Student: The target is a TrmB N-terminal domain-containing transcription regulator from Natrialbaceae.

Target sequence: MVPTNSQETAVPEQEMAEIDDLGSPQSKLVYLTLLAVEEATATELQQLLGLSKLTLLPILTSLVQKDLVSRTEDGYASQ

Starting antibody Fv: VH: EVQLLESGGGLVQPGGSLRLSCAASGLTSNVLYDTWVRQAPGKGLEWVSGISVLSGSTYYADSVKGRFTISRDNSKNTLYLQMNSLRAEDTAVYYCAKLEVNYLLLAYWGQGTLVTVSS VL: DIQMTQSPSSLSASVGDRVTITCRSSQGISGLLAWYQQKPEKAPQSLIYAADILQSGVPSRFSGSGSGTDFTLTISNLQPEDFATYYCQQIRVRSPTFGGGTKVEIK

Co-folded model of the target and the binder:
């Protein structure tokens, strides 16, 4: 009973519903990439995905605000 | 397009060693992760080992930890699997495959190389 | 490691049938799931990524659904070329494990 009650957003359990609500295919891709690799810097994500920082950083900020991703010292981690 | 060719398979006795190679040709710029996947005769797919393209971190299935070592030579665009202390249950066709970042699946597969471990 | 349990292990069907294959993960994988098709003596080919998105060139009679731990591959209007073995895979790079496979056979 750990992530849903203390840390993560308690969305109706549906991670796909949260993913579909991200508003763009790029946001979904950024999120799923972080789930796959668990942790990455913004520069690593930029290199992997071929995105500019102007595109990527607002996406990462939105993902953090939704509690789908957390900031680390040098980058971002999936919850 | 990306093409992968495995080599190095063969017949080996239990306790023996083999080194598999996977030569890649074509563009691999959108590859996140290189992996070895095996399939025992008549059985399903089993993930064996992987290596992250950016970080170089390596990962192993519990069944092969301590016996197998994955590595890359970027100058040759080649992935390797060093297999030591081989056992009969390691008998399988070994595929190399690459995870494509835009699809987040193993988009590129080789044709496989057979490893037979038998007395 | 995340275990992926696929069912059924095999099924028999006729051309034109609708078939459903399920895949369950031992813990949440947030839709980070792929489906593959494998024909005898061939390497697998990708079908679906992110649980529900068809790979380029895959016919629309294939569809994926599910989230969290429960996922489904559906083939509507089964065609002769669809008789194959299907695998799911969760895609966390630390241990991207496969399901056990589902063999779809012609009745």
């Amino acid at each position: 009973m750990v992530p849903t009650n203390s840390q993560e957003t308690a969305v109706p359990e549906q991670e796909m519903a949260e993913i579909d609500d991200l508003g763009s295919p790029q946001s979904k891709l950024v999120y799923l990439t972080l789930l796959a690799v668990e942790e990455a810097t913004a520069t690593e994500l930029q290199q992997l995905l071929g995105l500019s920082k102007l595109t990527l950083l607002p996406i990462l900020t939105s993902l953090v605000q939704k509690d789908l991703v957390s900031r680390t010292e040098d980058g971002y981690a999936s919850q | 397009e990306v093409q992968l060719l495995e080599s190095g398979g063969g017949l080996v006795q239990p306790g023996g060693s083999l080194r598999l190679s996977c030569a890649a040709s074509g563009l691999t710029s959108n590859v996140l992760y290189d992996t070895w996947v095996r399939q025992a005769p008549g059985k399903g797919l089993e993930w064996v080992s992987g290596i992250s393209v950016l970080s170089g971190s390596t990962y192993y299935a519990d069944s092969v930890k301590g016996r197998f070592t994955i590595s890359r030579d970027n100058s040759k665009n080649t992935l390797y699997l060093q297999m030591n202390s081989l056992r009969a249950e390691d008998t399988a066709v070994y595929y190399c495959a690459k995870l494509e970042v835009n699809y987040l699946l193993l988009a590129y597969w080789g044709q496989g190389t057979l490893v037979t471990v038998s007395s | 490691d995340i275990q992926m349990t696929q069912s059924p292990s095999s099924l028999s069907a006729s051309v034109g049938d609708r078939v459903t294959i399920t895949c369950r993960s031992s813990q949440g994988i947030s839709g980070l799931l792929a489906w593959y098709q494998q024909k005898p003596e061939k390497a697998p080919q990708s079908l679906i990524y992110a649980a529900d998105i068809l790979q380029s060139g895959v016919p629309s009679r294939f569809s994926g659904s599910g989230s969290g731990t429960d996922f489904t591959l559906t083939i509507s209007n089964l065609q002769p070329e669809d008789f194959a073995t299907y695998y799911c895979q969760q895609i966390r790079v630390r241990s991207p494990t496969f399901g056990g496979g589902t063999k779809v056979e012609i009745k």

Tutor: Every structure and binding effect here is computed, not measured.

Student: Numbering each chain sequentially, with H: for heavy and L: for light, what does L:L32V+L:R92N do?

Tutor: L:Leu32 rests against target Leu32, Leu35 and Ala36, while L:Arg92 grazes the latter two. The pair is disfavored by the calculation and has no reliable pose. Shorter valine may underfill that hydrophobic patch, but either swap could be responsible.

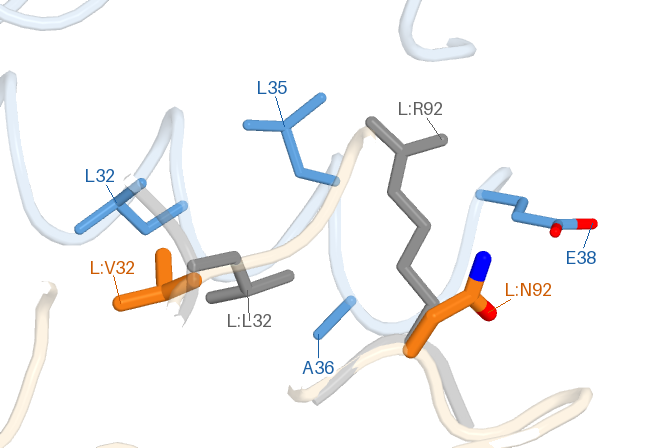
L:L32V+L:R92N, overlaid on the earlier pose near target Leu32, Leu35, Ala36 and Glu38, with old side chains gray, new ones orange and target residues blue. Here and below, any dashes link polar atoms that lie close in one sampled model; the text goes by what most predictions agree on, which may be fewer bonds.

Student: What about L:D52Y+L:R92D?

Tutor: L:Asp52 has no stable contact, and L:Arg92 skims target Leu35 and Ala36. This comes out far behind in the prediction, with no dependable placement. Reversing a charge near acidic target Glu38 might contribute.

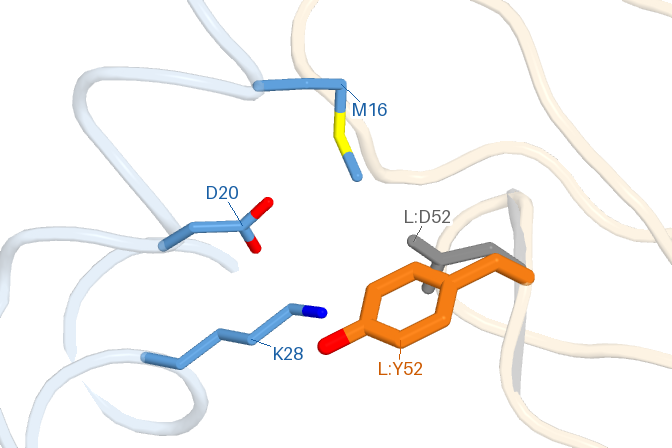
L:D52Y, overlaid on the earlier pose near target Met16, Asp20 and Lys28.

Student: And H:N102H+H:L104Y in the heavy chain?

Tutor: H:Asn102 brushes target Leu29, and H:Leu104 leans on target Leu32. The variant is less likely to bind, by the model, and its position is uncertain. The rings may fit poorly against these leucines.

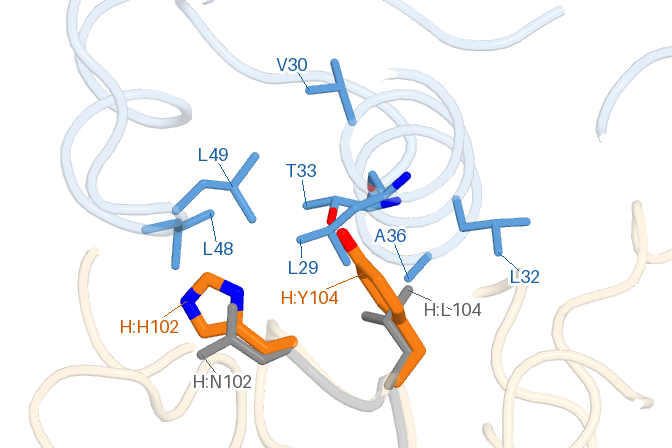
H:N102H+H:L104Y, overlaid on the earlier pose near target Leu29, Leu32 and Thr33.

Student: How does H:L104F+L:D52E fare?

Tutor: It replaces the same leucine on target Leu32, plus an aspartate with no regular partner. The predicted effect is negative, again without a trustworthy pose. Since the glutamate keeps the charge, the aromatic ring is the likelier suspect.

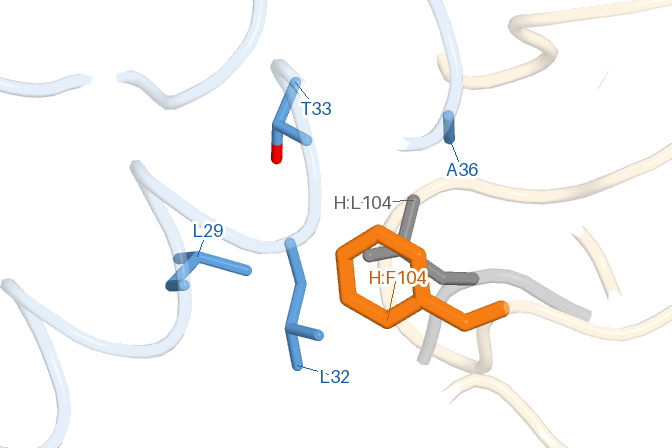
H:L104F beside target Leu29, Leu32, Thr33 and Ala36.

Student: Suppose we combine H:L104Y+L:R92D?

Tutor: The old residues meet target Leu32 and, lightly, Leu35 and Ala36, respectively. The calculation strongly disfavors this pair and cannot place it reliably. Both rounds containing L:R92D fall steeply, which implicates the aspartate without isolating it.

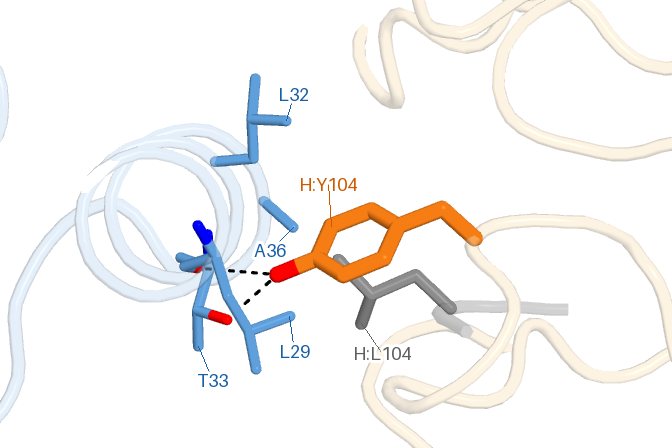
H:L104Y beside target Leu29, Leu32, Thr33 and Ala36.

Student: What does L:R94Y do alone?

Tutor: L:Arg94 forms a salt bridge with target Glu38. With tyrosine, the design comes out behind in the prediction. No clear pose emerges, but a neutral side chain cannot supply that charge pairing, which probably explains the loss.

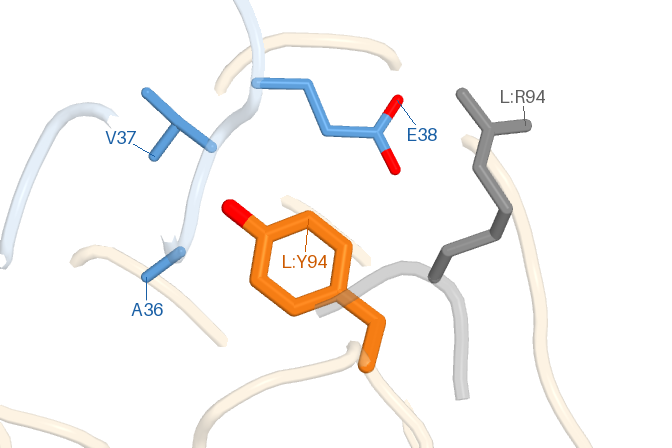
L:R94Y beside target Ala36, Val37 and Glu38.

Student: And L:S30A+L:A50D?

Tutor: L:Ser30 lightly touches target Glu15, Met16, Ile19, Leu32 and Leu35, while L:Ala50 just reaches target Leu32. The predicted effect is strongly negative. With no settled pose, the contacts cannot say which swap matters or why.

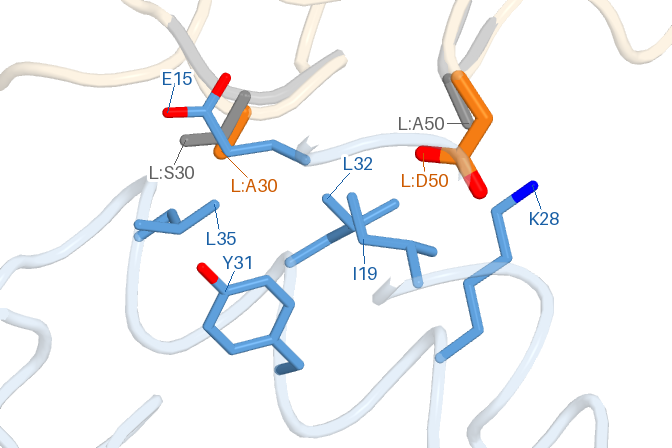
L:S30A+L:A50D, overlaid on the earlier pose near target Glu15, Ile19, Lys28 and Leu32.

Student: What happens with L:I53F?

Tutor: L:Ile53 only grazes target Lys28. The prediction is essentially unchanged, so the swap is not kept. Phenylalanine finds no lasting partner, suggesting a peripheral position. Elsewhere, L:Arg92 settles against target Leu35, while L:Ser67 loses its contact with target Met16.

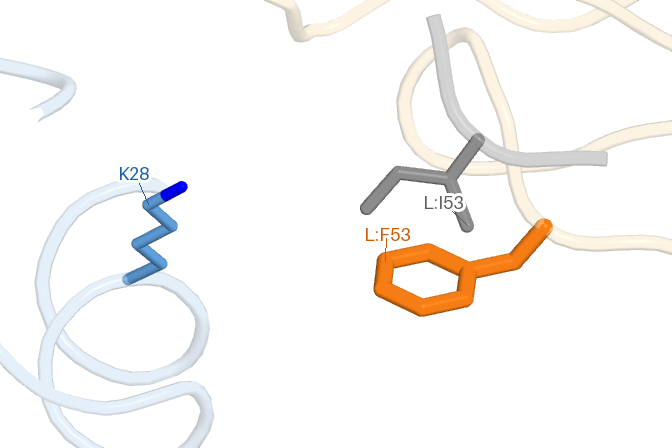
L:I53F near target Lys28.

Student: Then L:I53L+L:I91Y?

Tutor: The old isoleucines have faint contacts, with target Lys28 and Ala36 respectively. By the model, this variant is much less likely to bind, and its placement is unresolved. Since L:53 tolerates phenylalanine, the tyrosine at L:91 seems the likelier cause.

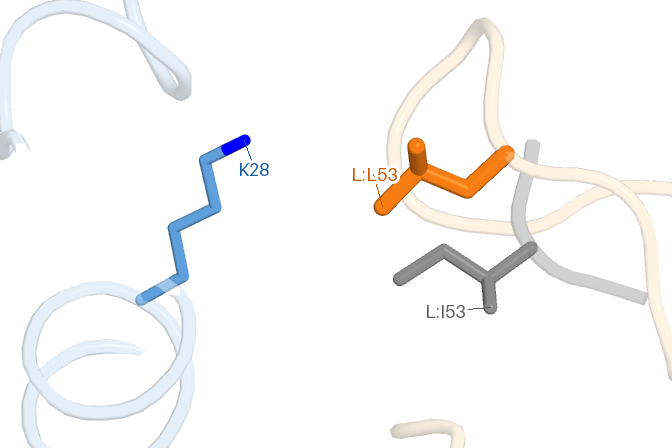
L:I53L near target Lys28.

Student: What about L:I91Q by itself?

Tutor: L:Ile91 again starts with just that light touch on target Ala36. Glutamine is disfavored by the calculation and yields no convincing pose. So small a contact hardly explains this; perhaps isoleucine supports the surrounding loops in a way that glutamine and tyrosine cannot.

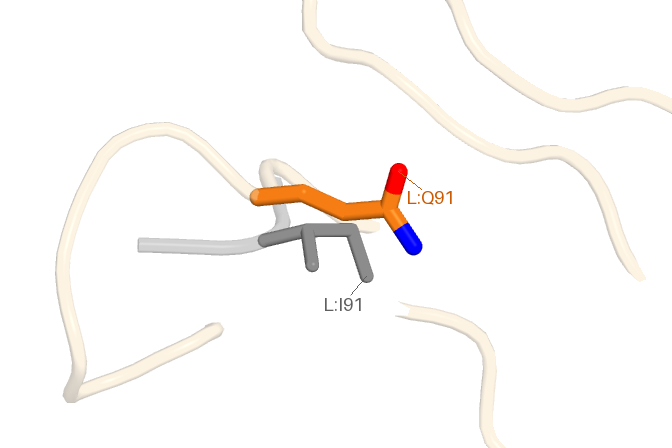
L:I91Q, overlaid on the earlier pose, with no target residue close enough to show.

Student: How about H:S52L+H:L54I in CDR-H2?

Tutor: H:Ser52 has no steady partner, and H:Leu54 lies against target Glu44 and Leu48. The modelled interface improves, and this replaces the starting Fv as the working design. H:Leu52 now reaches target Val37, while H:Ile54 keeps its predecessor's partners. The added hydrophobic contact plausibly helps, though neither swap is tested alone.

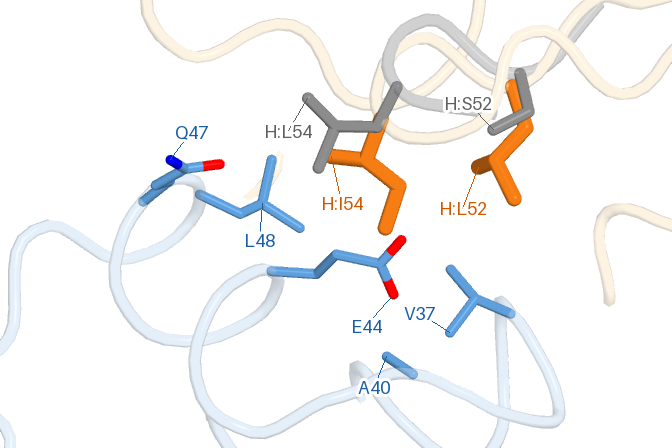
H:S52L+H:L54I beside target Val37, Glu44, Gln47 and Leu48.

Student: On that background, what does L:G31I do?

Tutor: L:Gly31, in CDR-L1, makes only a glancing contact with target Met16. The swap is favored by the calculation and joins the working design. Isoleucine nestles against target Ile19 and Leu32, and L:Val93 gains contact with target Val37. The new side chain probably covers hydrophobic surface that glycine leaves exposed.

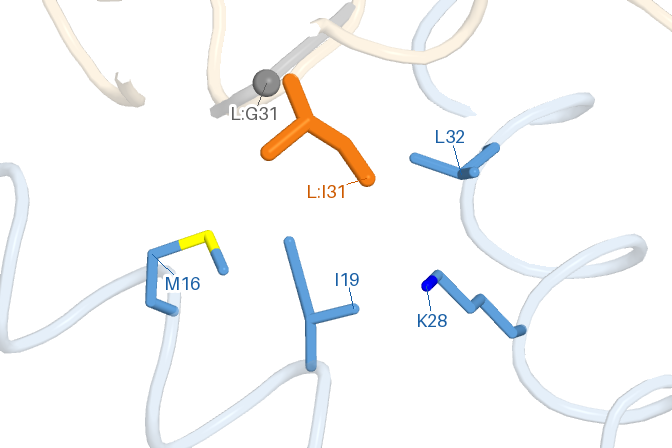
L:G31I beside target Met16, Ile19, Lys28 and Leu32.

Student: And L:A50D+L:I53S?

Tutor: Neither old residue holds a steady target contact in the working design. The pair comes out ahead in the prediction and is carried forward. L:Asp50 brushes target Lys28 and Leu32, while L:Ser53 has no consistent partner. Attraction to the lysine or less exposed hydrophobic surface might help, but no salt bridge appears. L:A50D also features in the steep loss with L:S30A, so its partner swap or the background apparently matters.

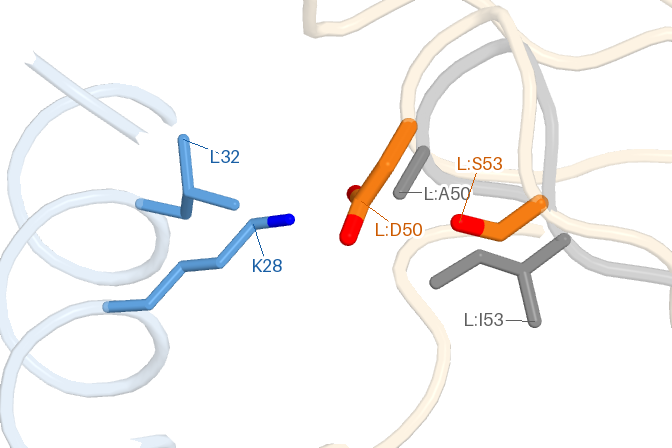
L:A50D+L:I53S near target Lys28 and Leu32.

Student: What follows from H:N30S+L:L32I?

Tutor: H:Asn30 skims target Leu48, and L:Leu32 sits on target Leu32, Leu35 and Ala36. The predicted effect is about neutral, so the working design stays. Serine loses the faint contact, while isoleucine keeps the same partners, suggesting that an aliphatic side chain this size suffices. Contacts also appear between H:Leu104 and target Ala36, L:Asp52 and target Met16, and L:Ser67 and target Pro12, without a net gain.

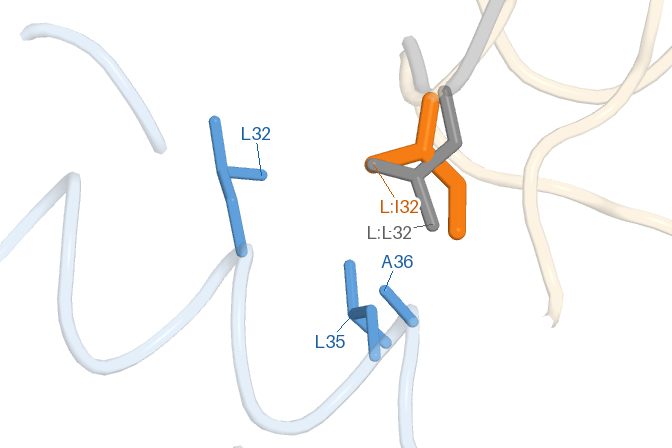
L:L32I beside target Leu32, Leu35 and Ala36.

Student: And L:V93W?

Tutor: L:Val93 lies against target Ala36 and Val37, and its backbone hydrogen-bonds to that of Ala36. The modelled interface deteriorates, so valine stays. Tryptophan rests on target Glu38 instead, losing the hydrogen bond and both earlier contacts. H:Val101 picks up target Leu49 and L:Arg92 picks up target Leu35, apparently without compensating. The large ring probably prevents the backbones from approaching closely.

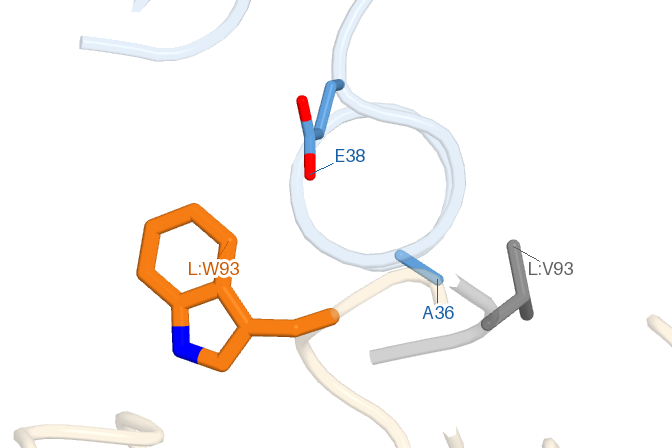
L:V93W near target Ala36 and Glu38, with the old binder overlaid on the new pose.

Student: Which design is best overall?

Tutor: The one carrying H:S52L+H:L54I+L:G31I+L:A50D+L:I53S. It comes out far ahead of the start in the prediction, with moderate confidence in the modelled interface.

Final sequence: VH: EVQLLESGGGLVQPGGSLRLSCAASGLTSNVLYDTWVRQAPGKGLEWVSGILVISGSTYYADSVKGRFTISRDNSKNTLYLQMNSLRAEDTAVYYCAKLEVNYLLLAYWGQGTLVTVSS VL: DIQMTQSPSSLSASVGDRVTITCRSSQGISILLAWYQQKPEKAPQSLIYDADSLQSGVPSRFSGSGSGTDFTLTISNLQPEDFATYYCQQIRVRSPTFGGGTKVEIK

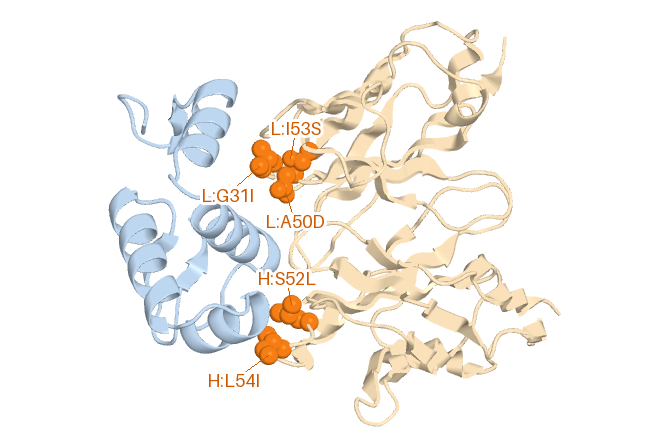
The whole final complex, with the target pale blue, the binder pale orange and side chains that differ from the start as orange spheres.

Student: So what does this target want from a binder?

Tutor: The predictions favor medium-sized aliphatic side chains over its largely hydrophobic helical surface. L:Ile31 covers target Met16, Ile19 and Leu32. Leucine, or apparently isoleucine, at L:32 covers target Leu32, Leu35 and Ala36, with H:Leu104 also on target Leu32. H:Leu32 and H:Leu52 meet target Val37, while H:Leu32 and H:Ile54 meet target Leu48.

Polar contacts complete the modelled interface: a compact L:Val93 permits the backbone bond to target Ala36, positively charged L:Arg94 pairs with target Glu38, and framework L:Ser67 hydrogen-bonds to the backbone of target Pro12.

The predictions argue against tryptophan at L:93, tyrosine at L:94 and glutamine at L:91. On evidence from paired swaps only, they also discourage aromatics at H:104 or L:91 and aspartate at L:92.